The starting design is a nanobody of 113 residues, modelled against a mostly helical patch on a kinase from Bacillales.

Target sequence: MKLGIMCGMPLSGKSTYAKMLQDQGWVRVSLDDIRLALHGEIYKAEAEPLVWESAELMVKSLLKSGHNVIVDTTNRTRERRKRWIRVAKEFGLTLKIYYVDTDYKTCKERNKPLKRLSQDVLKQIYNEFQTPTPDEGKIIKVN

Starting nanobody: DVQLQASGGGSVQAGGSLRLSCVASQNISSLKAIGWYRQVPGSQRERVALIIGVVILYAGSVEGRFTISRDNAKNSIYLQMNNLKPEDSAVYYCRALLDRIYWGQGTQVTVSS

Every structure and outcome here comes from computational prediction, not measurement. Numbering runs sequentially along each chain, without an antibody scheme.

From CDR1, binder Lys32 forms a salt bridge with target Asp33, and binder Ala33 touches target Ala37. CDR2 lays Leu50, Ile52, Val54 and Val55 across the target's hydrophobic Ala37, Leu38, Leu57, Met58 and Leu62. From CDR3, Arg95 hydrogen-bonds to the backbone of target Ala37, while Leu97 rests against target Leu36 and Ala37.

Does changing binder Ile52 to Met weaken binding?

Result: Not weaker; it is predicted to be stronger, and this variant becomes the current lead. Methionine keeps the contacts with target Ala37, Leu38 and Met58 and adds Ile34, probably because its flexible, unbranched chain reaches farther. Elsewhere, binder Arg47 gains a hydrogen bond to the backbone of target Leu38, binder Val54 meets target Ser61, and binder Leu57 meets target Leu50.

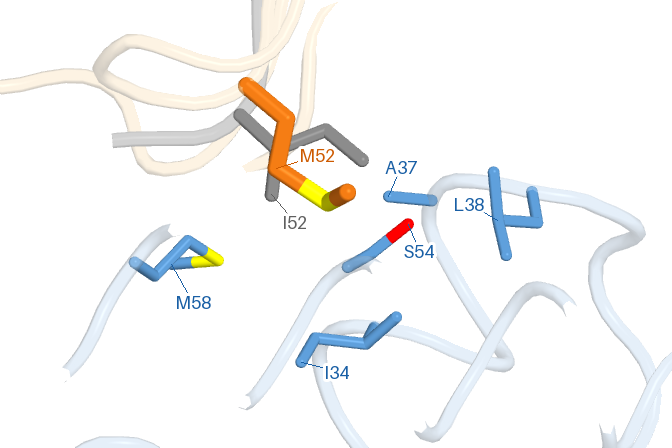
Ile52 to Met beside target Ile34, Ala37, Leu38 and Met58, with the old side chain gray, the new one orange and target residues blue. In every panel, a dashed line is a polar contact in that particular model; some don't hold up in repeat predictions, and the text doesn't count them.

Does the Met52 to Val variant outperform the current lead?

Result: No, it is predicted to underperform badly. Where methionine touches four target residues, valine leaves the nanobody without a reliable placement. A short, branched side chain plausibly cannot span this hydrophobic surface.

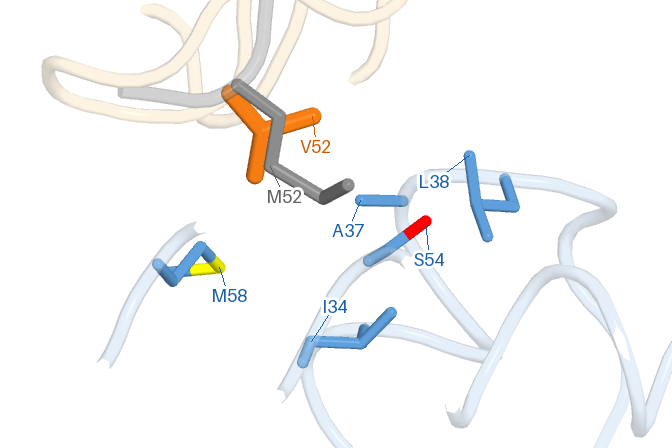
Met52 to Val, with target Ile34, Ala37, Leu38 and Met58.

In which direction does binder Arg95 to Phe push binding?

Result: Sharply downward, by prediction. In the current lead, arginine hydrogen-bonds to the backbone of target Leu36 and Ala37. A phenyl ring cannot donate such bonds, which may be why no convincing complex emerges.

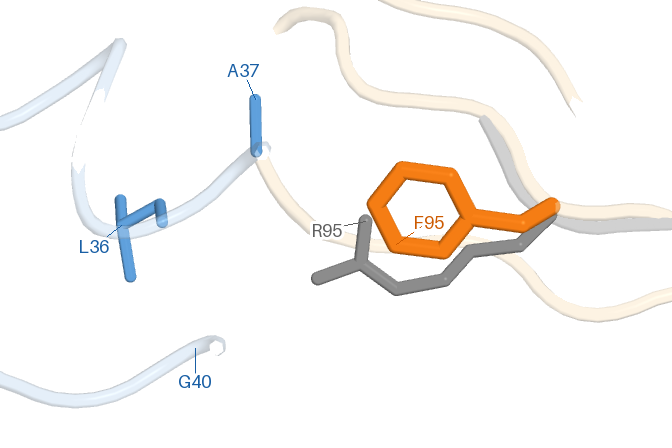
Arg95 to Phe, overlaid on the earlier pose near target Leu36, Ala37 and Gly40.

Does binder Arg95 to His improve or worsen binding?

Result: It greatly worsens predicted binding, and the nanobody's position becomes uncertain. Histidine can donate a hydrogen bond, but is probably too short to reach the target carbonyls that arginine engages.

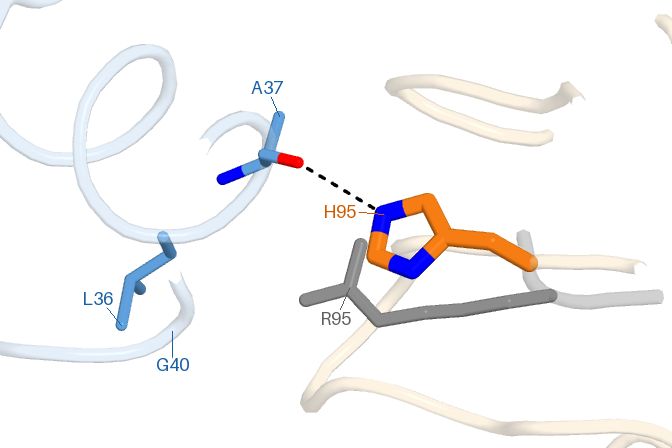
Arg95 to His, with target Leu36, Ala37 and Gly40.

Does Lys32 to His make this nanobody a better or a worse binder?

Result: A much worse one, as modelled, with no dependable binding arrangement. Lysine pairs with target Asp33, despite lying near the positive target Arg28. Histidine is shorter and mostly uncharged at neutral pH, so it likely forfeits the salt bridge.

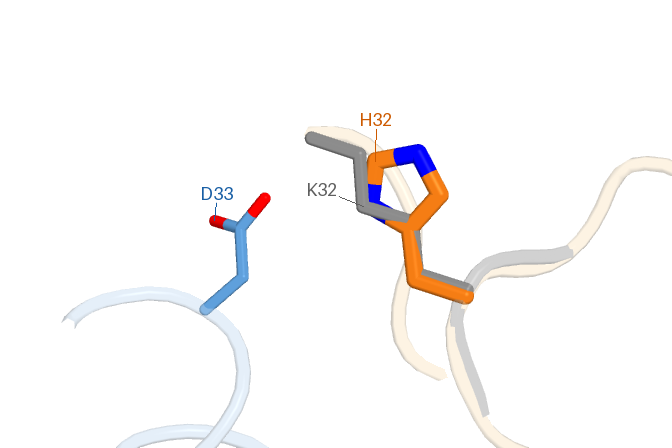
Lys32 to His, overlaid on the earlier pose beside target Asp33.

Is the nanobody a weaker binder after Arg95 to Gln?

Result: Yes, it is expected to be far weaker, and it cannot be placed with confidence. Glutamine is polar, but lacks arginine's length and charge. Polarity alone seems insufficient to hold the backbone of target Leu36 and Ala37.

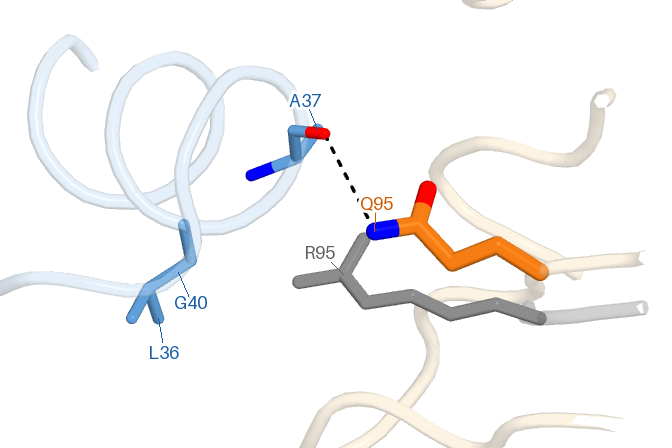
Arg95 to Gln, with target Leu36, Ala37 and Gly40.

Does a binder carrying Val55 to Phe outperform the current lead?

Result: No, its computed binding falls far short. Valine only grazes target Ser54, Leu57 and Met58, whereas phenylalanine presses against Met58. Binder Ile101 gains target Gly40, but binder Val54 and Leu57 lose target Ser61 and Leu50, respectively. The bulky ring may be shifting how the whole nanobody sits.

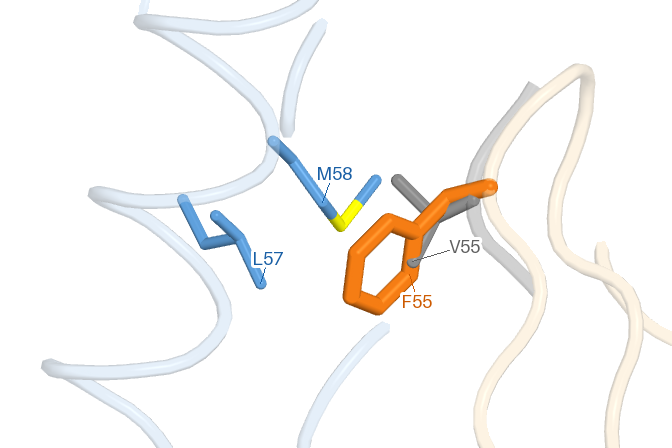
Val55 to Phe near target Leu57 and Met58, with the earlier binder overlaid on the new pose.

Which way do binder Val54 to Leu and Arg95 to Trp together push binding?

Result: Steeply downward in the prediction, leaving no trustworthy pose. Beforehand, valine touches target Ser61 and arginine holds the target backbone. The other substitutions at binder position 95 make tryptophan a suspect, but this trial cannot separate the two changes.

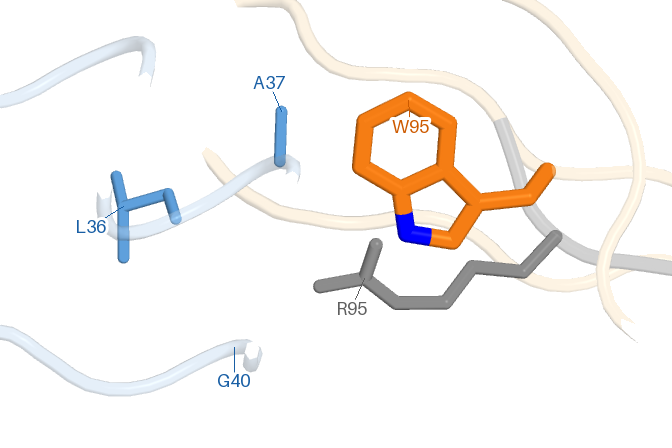
Arg95 to Trp, with target Leu36, Ala37 and Gly40.

Is binding improved or worsened by binder Leu50 to Phe?

Result: Greatly worsened, according to the model. Both side chains contact target Ala37 and Leu38. The hydrogen bond to that leucine's backbone passes from binder Arg47 to Tyr37, and binder Met52 gains target Asp33, while the contacts with target Ser61 and Leu50 disappear. Crowding by the ring is possible, though these exchanges do not clearly explain so large a drop.

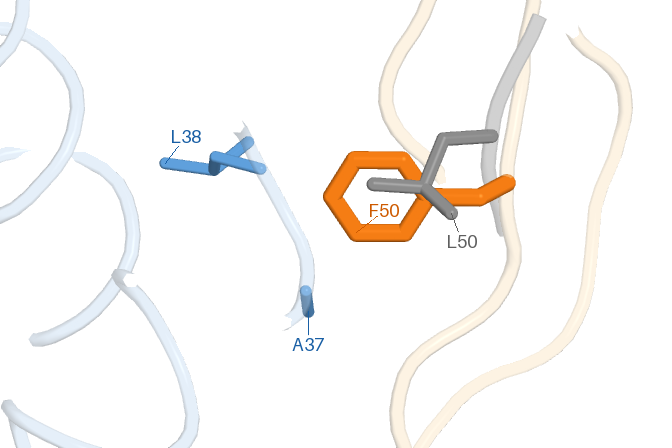
Binder Leu50 to Phe, with target Ala37 and Leu38.

Does Gly53 to Met give a better or a worse binder?

Result: A better predicted binder, which becomes the current lead and retains Met52. Glycine makes no lasting contact, whereas methionine reaches target Val27 on a strand and Met58 on a helix, probably burying more hydrophobic surface. Binder Val54 moves from target Ser61 to Leu62, and binder Leu57 lets go of target Leu50.

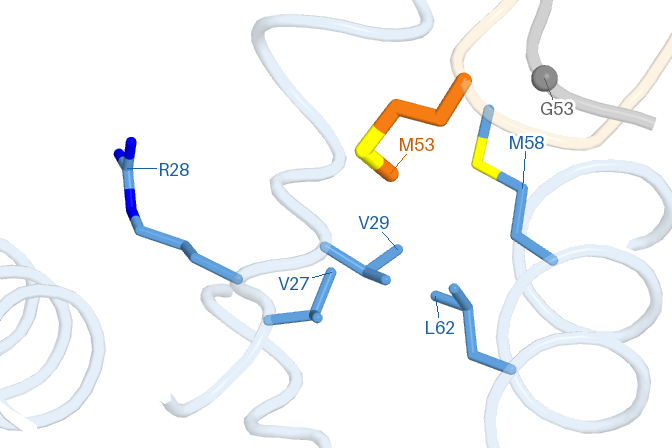
Gly53 to Met, with target Val27, Val29, Met58 and Leu62.

Do binder Met52 to Leu and Val55 to Tyr together weaken binding?

Result: Yes, predicted binding is much weaker, and the complex is no longer well defined. In the current lead, methionine spans target Ile34, Ala37, Leu38 and Met58, and valine lies against target Leu57 and Met58. Leucine's shorter reach, tyrosine's bulk or both could be responsible.

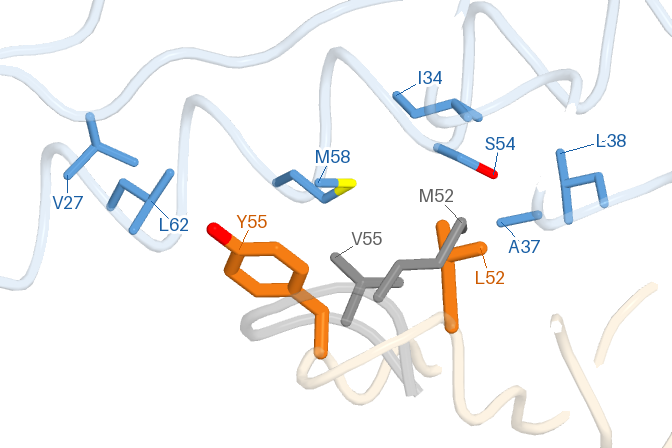
Met52 to Leu and Val55 to Tyr, with target Ile34, Ala37, Leu38 and Met58.

Does a binder combining Arg95 to Tyr and Leu97 to Met outperform the current lead?

Result: No, it is expected to underperform by a wide margin. Both original residues engage target Leu36 and Ala37, and the variant finds no credible fit. Losing arginine's hydrogen bonds would match the earlier pattern, but the separate effect of Met97 is unknown.

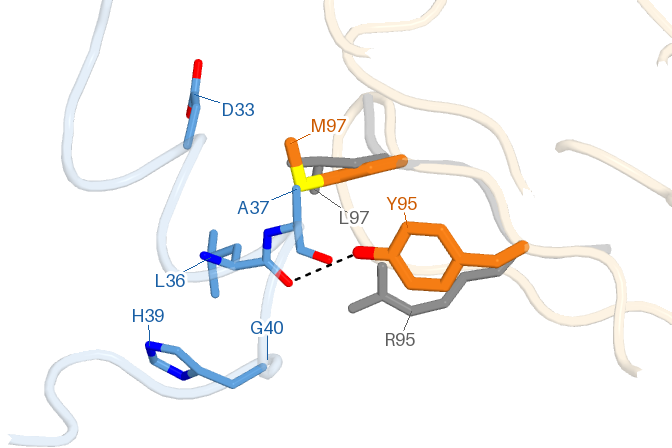
Arg95 to Tyr and Leu97 to Met, with target Asp33, Leu36 and Ala37.

In which direction does binder Leu31 to Phe move binding?

Result: Nowhere much; predicted binding stays put, and the substitution is not kept. Neither side chain makes steady contact with the target, so the larger ring apparently has nothing to engage.

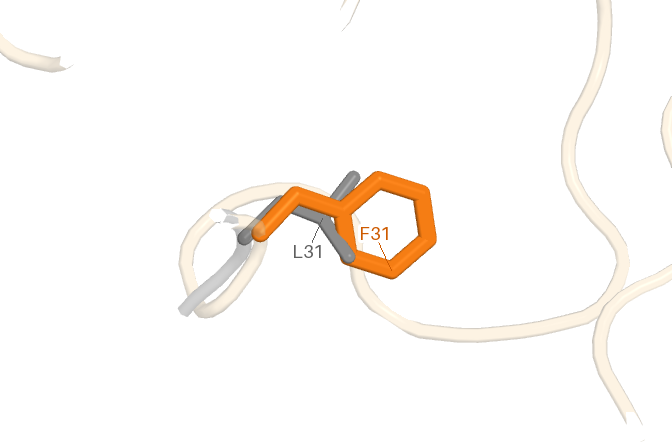
Leu31 to Phe, with no target residue near enough to draw.

Do binder Val54 to Gly and Ile56 to Thr improve or worsen binding?

Result: They improve modelled binding, and both join the current lead. Valine's contact with target Leu62 gives way to glycine's faint brush with Ser61, while binder position 56 has no steady contact before or after. Binder Met52 trades target Leu38 for Asp33, and binder Arg47 loses its hydrogen bond to Leu38. The contacts do not explain the gain. Glycine may relax the loop, or threonine may better suit solvent, but neither is tested alone.

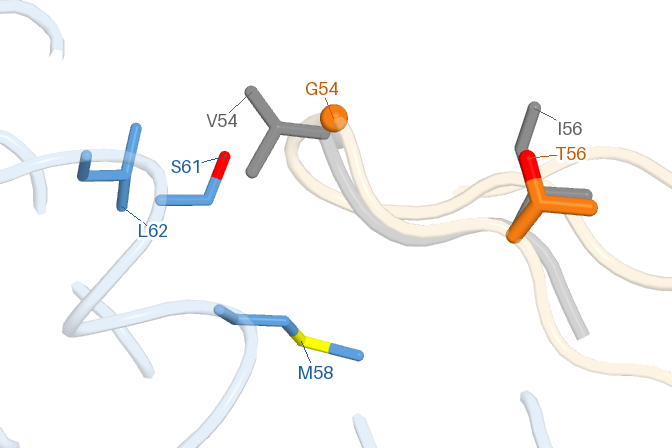
Val54 to Gly and Ile56 to Thr, with target Met58, Ser61 and Leu62.

Does changing the nanobody's own Leu57 to Pro make it a better or a worse binder?

Result: A far worse binder, by prediction. Leucine skims target Leu38, Ser54, Leu57 and Met58, whereas proline settles against Leu38 alone. Proline restricts the backbone and removes an amide hydrogen, so it may distort this end of CDR2.

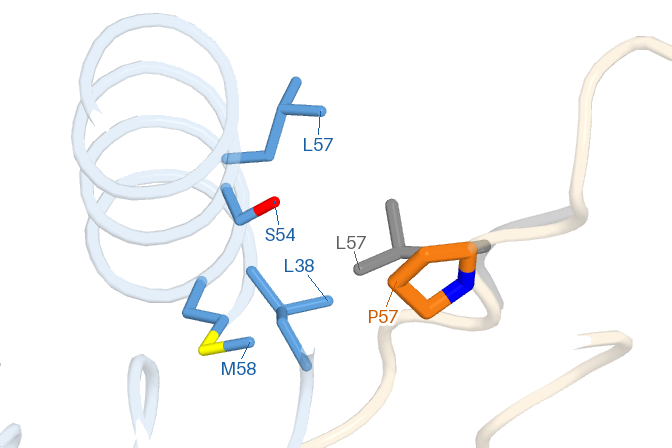
Binder Leu57 to Pro, with target Leu38, Ser54, Leu57 and Met58.

Does Met53 to Glu make the nanobody a weaker binder?

Result: Yes, much weaker in the model. Methionine in the current lead nestles against target Val29 and Met58, while glutamate only brushes target Val27, Arg28 and Leu62. A carboxylate probably suits this hydrophobic spot poorly, even with an arginine nearby.

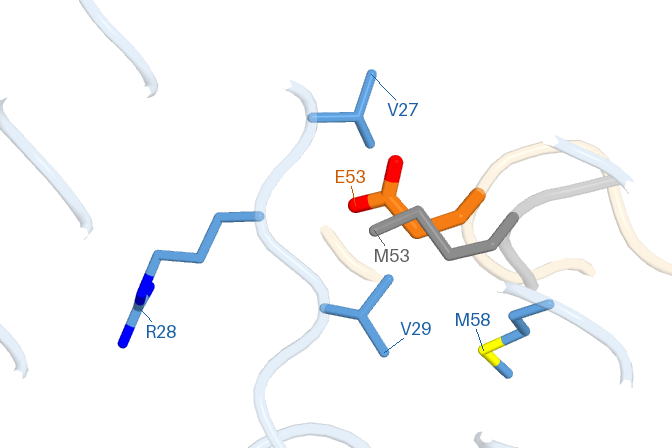
Met53 to Glu, with target Val27, Arg28, Val29 and Met58.

The best design overall carries Ile52 to Met, Gly53 to Met, Val54 to Gly and Ile56 to Thr, all in CDR2. Its interface is confidently modelled, and it is predicted to bind far better than the starting design.

Final nanobody: DVQLQASGGGSVQAGGSLRLSCVASQNISSLKAIGWYRQVPGSQRERVALIMMGVTLYAGSVEGRFTISRDNAKNSIYLQMNNLKPEDSAVYYCRALLDRIYWGQGTQVTVSS

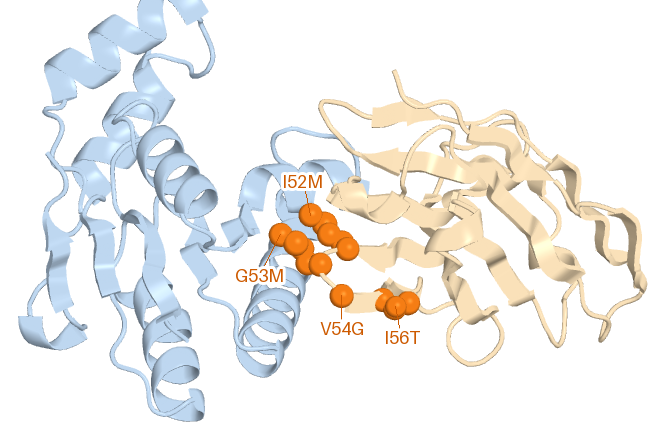
The final complex, with the target pale blue, the binder pale orange and the changed side chains as orange spheres.

What, then, does this target want from a binder? The predictions favor long, flexible hydrophobic side chains at binder positions 52 and 53, where methionines together cover target Val29, Ile34, Ala37 and Met58. They also favor two polar anchors: binder Lys32 paired with target Asp33, and binder Arg95 bonded to the backbone of target Leu36 and Ala37, with binder Leu97 packed alongside.

Around these, they favor the modest aliphatic side chains of binder Leu50 and Val55, and Gly54 with Thr56 as a pair. On the binder, they argue against aromatic rings at 50 and 55, a short side chain at 52, negative charge at 53, proline at 57, and every replacement tried for either anchor.